Biochemist: The target is a glycoside hydrolase family 104 protein from Synechococcaceae, possibly one domain of it.

Target sequence: MSSAAANSTATYAITPQRRALLNTIRYAEGTWKQGPAGYRTLYGGGRFESLERHPEIVVVKRYTSAAAGAYQFLPTTWSEAASKLQLASFDPDNQDQAALYLVDRRGMLEHIDDQGLTREAMAVLAREWASFPTLAGRSAYGQPVKQADELQRFYSSNLKALADQA

Starting minibinder: MDEESLLRLFRRYLEAARSAKREAREAGGPEADELRRKSDHVIGAALEFVRKYFGDRPELREPLERALREVARQ

Predicted structure:
Amino acid sequence: MSSAAANSTATYAITPQRRALLNTIRYAEGTWKQGPAGYRTLYGGGRFESLERHPEIVVVKRYTSAAAGAYQFLPTTWSEAASKLQLASFDPDNQDQAALYLVDRRGMLEHIDDQGLTREAMAVLAREWASFPTLAGRSAYGQPVKQADELQRFYSSNLKALADQA
Amino acid sequence: MDEESLLRLFRRYLEAARSAKREAREAGGPEADELRRKSDHVIGAALEFVRKYFGDRPELREPLERALREVARQ
Repeated sequence: MSSAAANSTATYAITPQRRALLNTIRYAEGTWKQGPAGYRTLYGGGRFESLERHPEIVVVKRYTSAAAGAYQFLPTTWSEAASKLQLASFDPDNQDQAALYLVDRRGMLEHIDDQGLTREAMAVLAREWASFPTLAGRSAYGQPVKQADELQRFYSSNLKALADQA
Repeated sequence: MDEESLLRLFRRYLEAARSAKREAREAGGPEADELRRKSDHVIGAALEFVRKYFGDRPELREPLERALREVARQ
């Protein structure tokens, strides 16, 4: 029995659909192009080094936030996910689990598993990640349809690449 | 997040607000206006945090709001 078997105790299996979802959230939040360094990204683009815990660093730019990591968790959001999933550190695998927890608490995890990153799913997840488009209020002024199309293309391309690797 | 952790996080917001206020006081000319807007935004963010996490506990909320108002007057 190898130690690799002990690592399969994570709450959420990381399927190609869920990996593509996670990558798309990172793309929308601006942490994708940094690769692994995206897991150490502060609000505003700065960096922190320790993954022992959420850094809880308040960054002041045009806006003020303590968001951090690949999915830009607020400290309070992270604390809820870490408590529910019993996550002991802020390492990348735990950040992935916490992001899936946030999707799951919004009722979209099974929907996305079955139907992909639909416009409905993005609108619901906009409550967790403001970088996602909503259905209402954007059609007259902004380009939520074009941005939604961009995110859907990223998701589909990423999912295809991950599925081809399987 | 427990109460002690929320108070620790508030202290980080409070120090950010104090720092922004010091920077605005020390600036002159046109730059001072931008730094005052920055300090107002930090204080606003701290007030939102207090209302969100201490809004239903006035015995904790009121001293935290008072500390922020003291910073705002600096």

Structural biologist: Every structure and outcome here is computed, not measured.

Biochemist: Round one makes M1F and R8L. The binder's Met1 rests against target Pro75, Thr76 and Ser79, while Arg8, in helix 1, forms a salt bridge with target Glu56. Improvement or regression?

Structural biologist: A large predicted regression, with no reliable bound structure. A bulky ring or the lost salt bridge could be responsible. The starting design remains the incumbent.

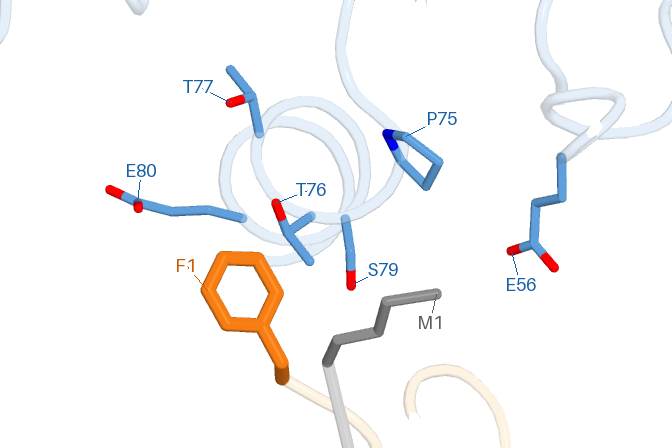
M1F overlaid on the earlier pose, old side chain gray and new orange, with target Glu56, Pro75, Thr76, Thr77, Ser79 and Glu80 in blue. Each close-up shows one of several predicted models, with close polar atoms joined by dashes; a bond that most other predictions lack is treated as absent in the text.

Biochemist: Ala45, in the binder's helix 2, sits against target Thr64. Is A45K predicted to strengthen or weaken binding?

Structural biologist: Predicted to weaken it greatly. No convincing complex emerges, perhaps because lysine cannot fit where a methyl group sat.

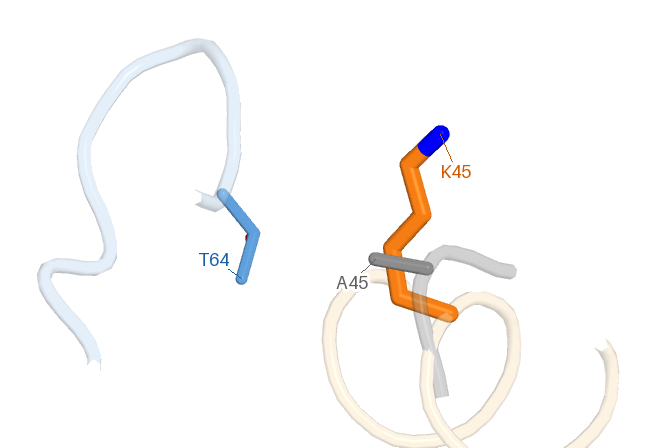
A45K beside target Thr64.

Biochemist: Binder His41, also in helix 2, only grazes target Arg62 and Thr64. Is H41Y an upgrade?

Structural biologist: No, a steep predicted downgrade. The binder's placement becomes uncertain; the larger ring may crowd this target loop.

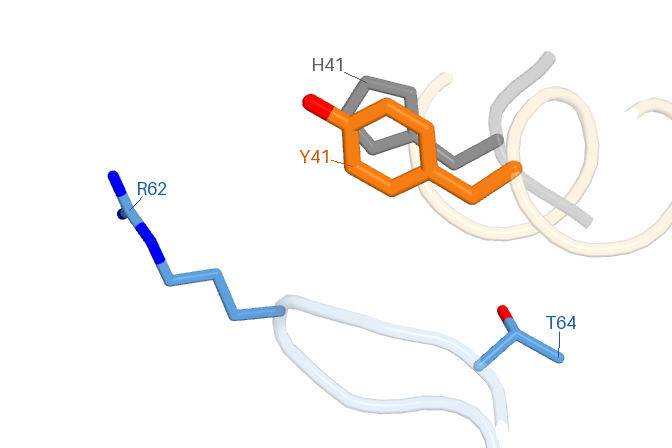
H41Y with target Arg62 and Thr64.

Biochemist: Back at the alanine facing target Thr64, does A45Q do anything to binding?

Structural biologist: Yes, it sharply weakens predicted binding, leaving no dependable pose. Glutamine is neutral yet fares like lysine, which suggests size is the problem.

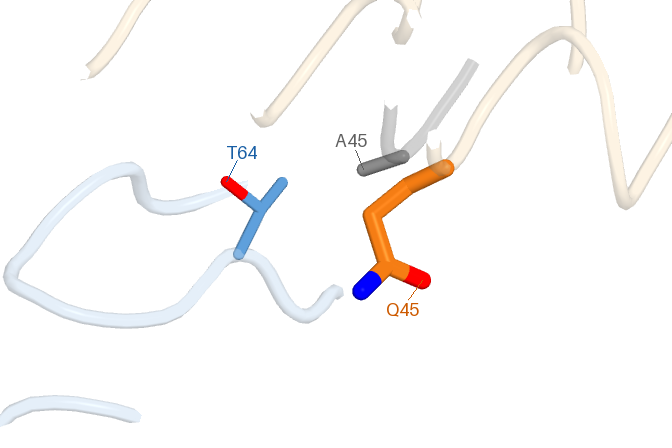
A45Q beside target Thr64.

Biochemist: M1S replaces the methionine lying against target Pro75, Thr76 and Ser79. Does it give better affinity?

Structural biologist: No, far poorer predicted affinity, without a credible complex. Serine is probably too short and polar to cover that helical patch.

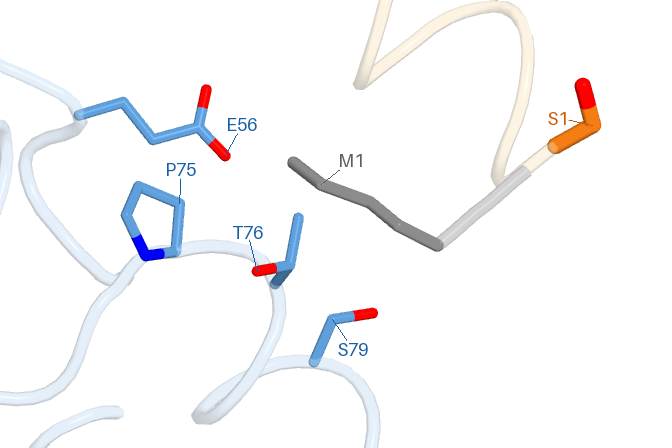
M1S overlaid on the earlier pose, with target Glu56, Pro75, Thr76 and Ser79.

Biochemist: Binder Arg8 pairs with target Glu56 but also lies near the like-charged target Arg53. Is R8K an improvement or a regression?

Structural biologist: A severe predicted regression, with no clear docking. Positive charge alone seems insufficient; arginine's reach or forked hydrogen-bonding tip may matter.

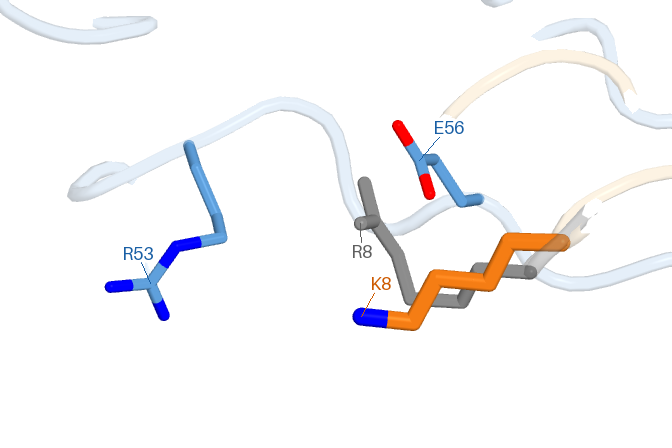
R8K with target Arg53 and Glu56.

Biochemist: R8G and A45G change the residues meeting target Glu56 and Thr64, respectively. Do they strengthen or weaken binding?

Structural biologist: They are predicted to weaken it greatly, and no trustworthy pose remains. Glycine removes both side chains and may loosen the helices, but I can't apportion blame.

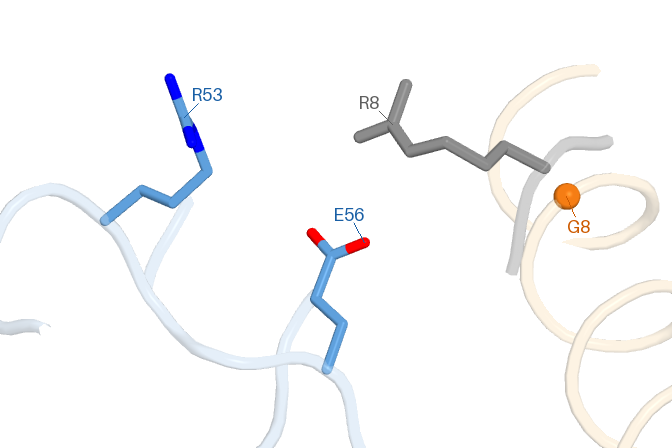
R8G with target Arg53 and Glu56.

Biochemist: Binder Lys38, in helix 2, leans on target Val60. Is K38I an upgrade?

Structural biologist: No, a major predicted downgrade, with the binding mode unresolved. Branched isoleucine may suit this spot less than a long, flexible side chain. The starting design still stands.

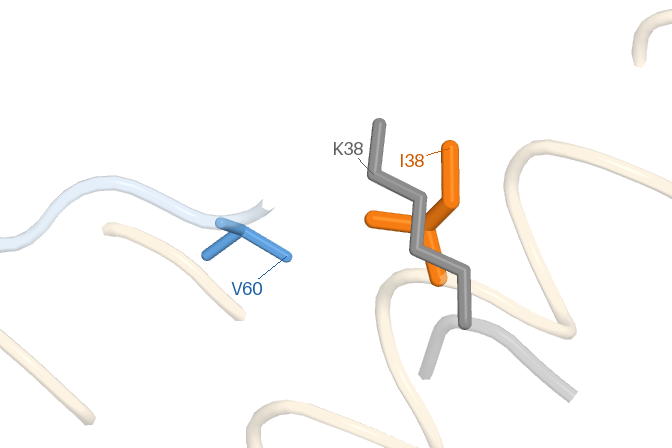
K38I beside target Val60.

Biochemist: Binder Arg12, in helix 1, touches target Glu56 and hydrogen-bonds to its backbone, while Lys38 meets target Val60. Does R12K with K38R do anything?

Structural biologist: Yes, it strengthens predicted binding, and both mutations carry forward. Lys12 still touches Glu56 but lacks the hydrogen bond, Arg38 merely brushes target Val60 and Lys61, and binder Met1 loses target Pro75. These contacts don't explain the gain.

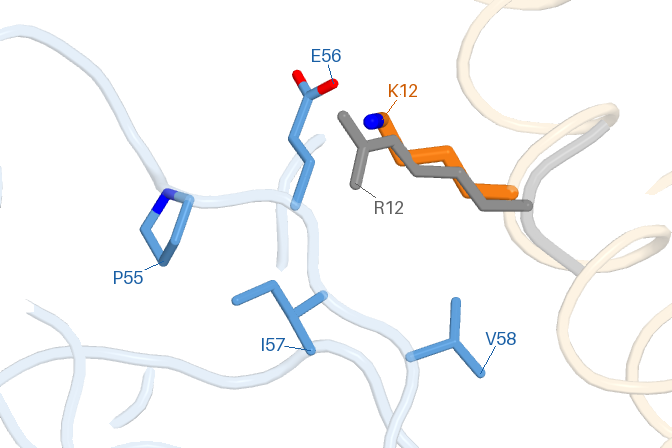
R12K with target Pro55, Glu56, Ile57 and Val58.

Biochemist: Does K12M, replacing that lysine against target Glu56, give better affinity than the new incumbent has?

Structural biologist: No, much poorer predicted affinity, and no reliable placement. Methionine is similar in length but uncharged, so a positive charge near Glu56 probably matters.

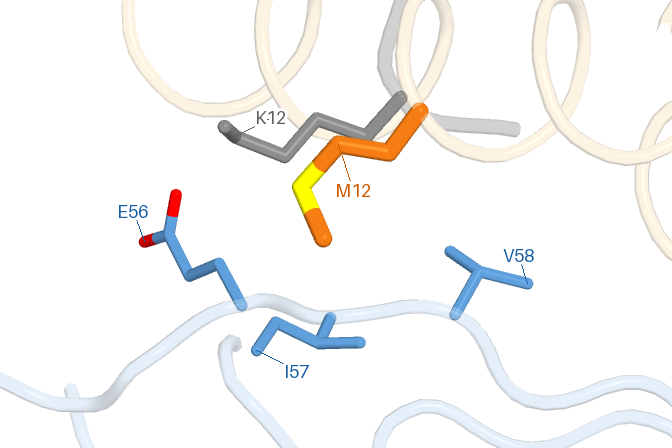
K12M overlaid on the earlier pose, with target Glu56, Ile57 and Val58.

Biochemist: Binder Tyr13, in helix 1, contacts target Val58, and Arg38 skims target Val60 and Lys61. Is Y13W with R38Y an improvement or a regression?

Structural biologist: A predicted regression, despite new contacts. Trp13 meets target Val58, Ala66 and Pro75 and hydrogen-bonds to Glu56's backbone. Tyr38 meets target Val60 and bonds to Val58's backbone. Binder Leu9, Lys12 and His41 gain contacts too, but Ala16, Val42 and Ala45 lose target Val58, Val60 and Thr64, respectively. The rings may prop the surfaces apart.

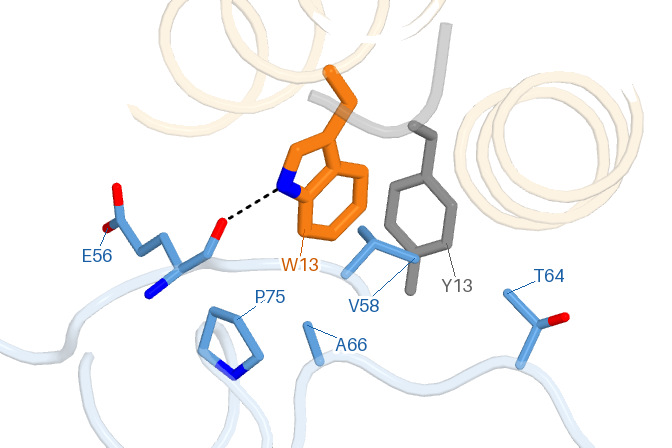
Y13W with target Glu56, Val58, Thr64, Ala66 and Pro75.

Biochemist: K12R puts arginine back where lysine touches target Glu56. Does it strengthen or weaken binding?

Structural biologist: Neither; predicted binding stays about the same, so the incumbent keeps Lys12. The bond to Glu56's backbone returns without evident benefit. This variant differs from the start only by K38R, which points to that mutation as the source of the earlier gain.

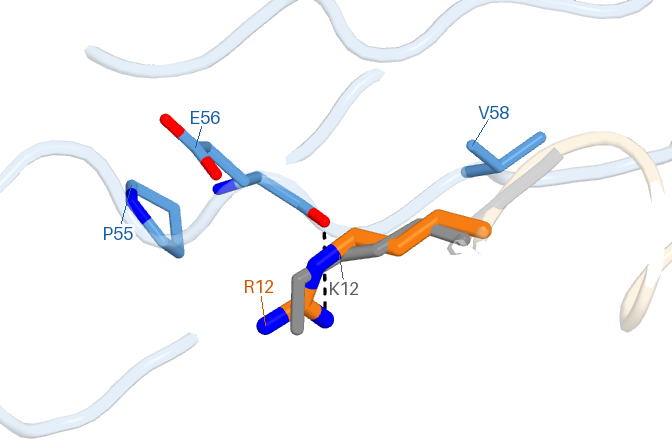
K12R with target Pro55, Glu56 and Val58.

Biochemist: H41N replaces the histidine lightly touching target Arg62 and Thr64. Is it an upgrade?

Structural biologist: Yes, a large predicted upgrade, and it becomes the incumbent. Asn41 hydrogen-bonds to the backbones of target Arg62 and Thr64 and to Thr64's side chain, and nestles against Tyr63. Binder Met1 also regains target Pro75. The compact amide, both donor and acceptor, appears to match this loop's polar groups.

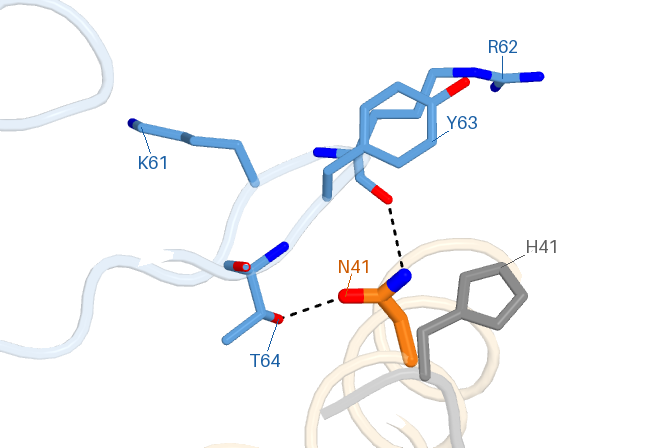
H41N with target Lys61, Arg62, Tyr63 and Thr64.

Biochemist: N41Q lengthens the side chain engaging target Arg62, Tyr63 and Thr64. Does it do anything?

Structural biologist: Yes, it weakens predicted binding, so Asn41 stays. Gln41 keeps the same hydrogen-bond partners and adds packing against Thr64, so contacts alone don't account for the drop. Its extra flexibility may carry a cost.

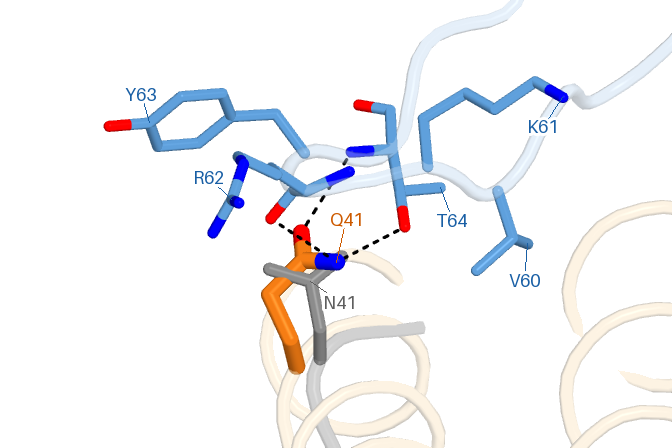
N41Q with target Val60, Lys61, Arg62, Tyr63 and Thr64.

Biochemist: Binder Met1 covers target Pro75, Thr76 and Ser79, and Lys12 now forms a salt bridge with target Glu56. Does M1N with K12Y give better affinity?

Structural biologist: No, far poorer predicted affinity, with no convincing complex. Losing either methionine's nonpolar packing or lysine's charge could explain it, as earlier rounds suggest.

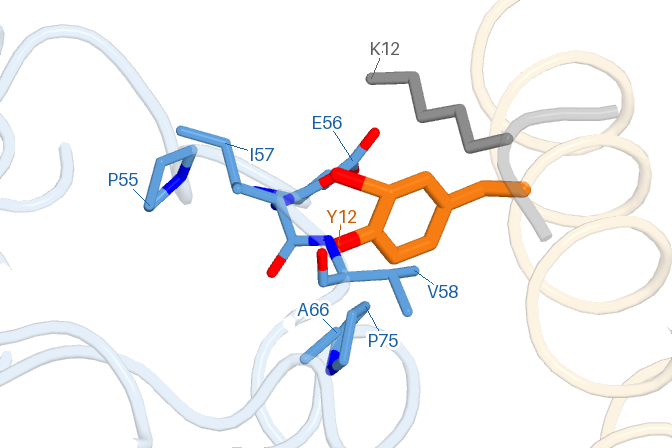
K12Y with target Pro55, Glu56, Ile57, Val58, Ala66 and Pro75.

Biochemist: Binder Val42, in helix 2, contacts target Val60 and Thr64. Is V42A an improvement or a regression?

Structural biologist: A predicted improvement, and it joins the incumbent. Ala42 keeps Val60 and gives up Thr64. Alanine favors helices, and its small size may let the target loop settle more comfortably.

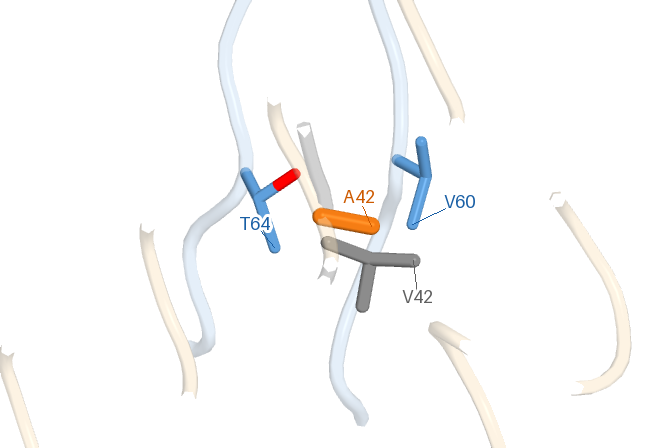
V42A with target Val60 and Thr64.

Biochemist: Binder Leu9, in helix 1, touches target Pro75. Tyr53, in helix 2, rests on target Thr76 and hydrogen-bonds to it. Do L9I and Y53E strengthen or weaken binding?

Structural biologist: Neither; predicted binding is about level, and the incumbent stays. Ile9 keeps Pro75 and adds target Glu56, while Glu53 hardly reaches Thr76. A gain may offset a loss, or both may matter little.

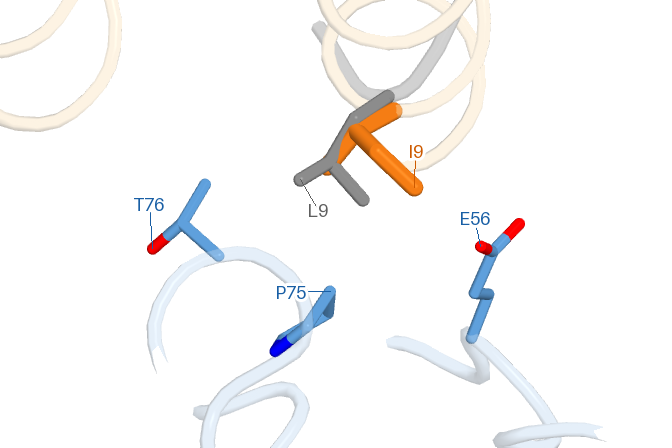
L9I with target Glu56, Pro75 and Thr76.

Biochemist: Which design comes out best overall?

Structural biologist: The one carrying R12K, K38R, H41N and V42A. It is predicted to bind far better than the start, with a confidently modelled interface.

Final sequence: MDEESLLRLFRKYLEAARSAKREAREAGGPEADELRRRSDNAIGAALEFVRKYFGDRPELREPLERALREVARQ

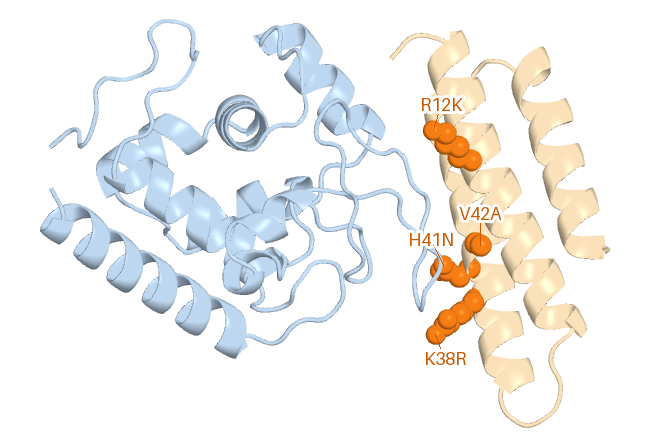
The final complex, target pale blue and binder pale orange, with side chains that differ from the start as orange spheres.

Biochemist: What does this target want from a binder?

Structural biologist: The predictions favor a close fit between helix 2 and the target loop from Val60 to Thr64. Most clearly, that means asparagine at binder position 41, hydrogen-bonding to Thr64 and lying against Tyr63. They also favor small alanines at 42 and 45, facing target Val60 and Thr64, and arginine at 38, against target Lys61.

On helix 1, they favor positive charges near target Glu56: arginine at 8, and lysine or arginine at 12. Binder Tyr13 and Ala16 cover target Val58, Leu9 meets target Pro75, and helix 2's Tyr53 meets target Thr76, though none is varied alone. Methionine is preferred at position 1, across target Pro75, Thr76 and Ser79.

The predictions argue against long side chains at 45, tyrosine or glutamine at 41, isoleucine at 38, serine at 1, lysine at 8 and losing the charge at 12. Extra contacts alone don't ensure better predicted binding.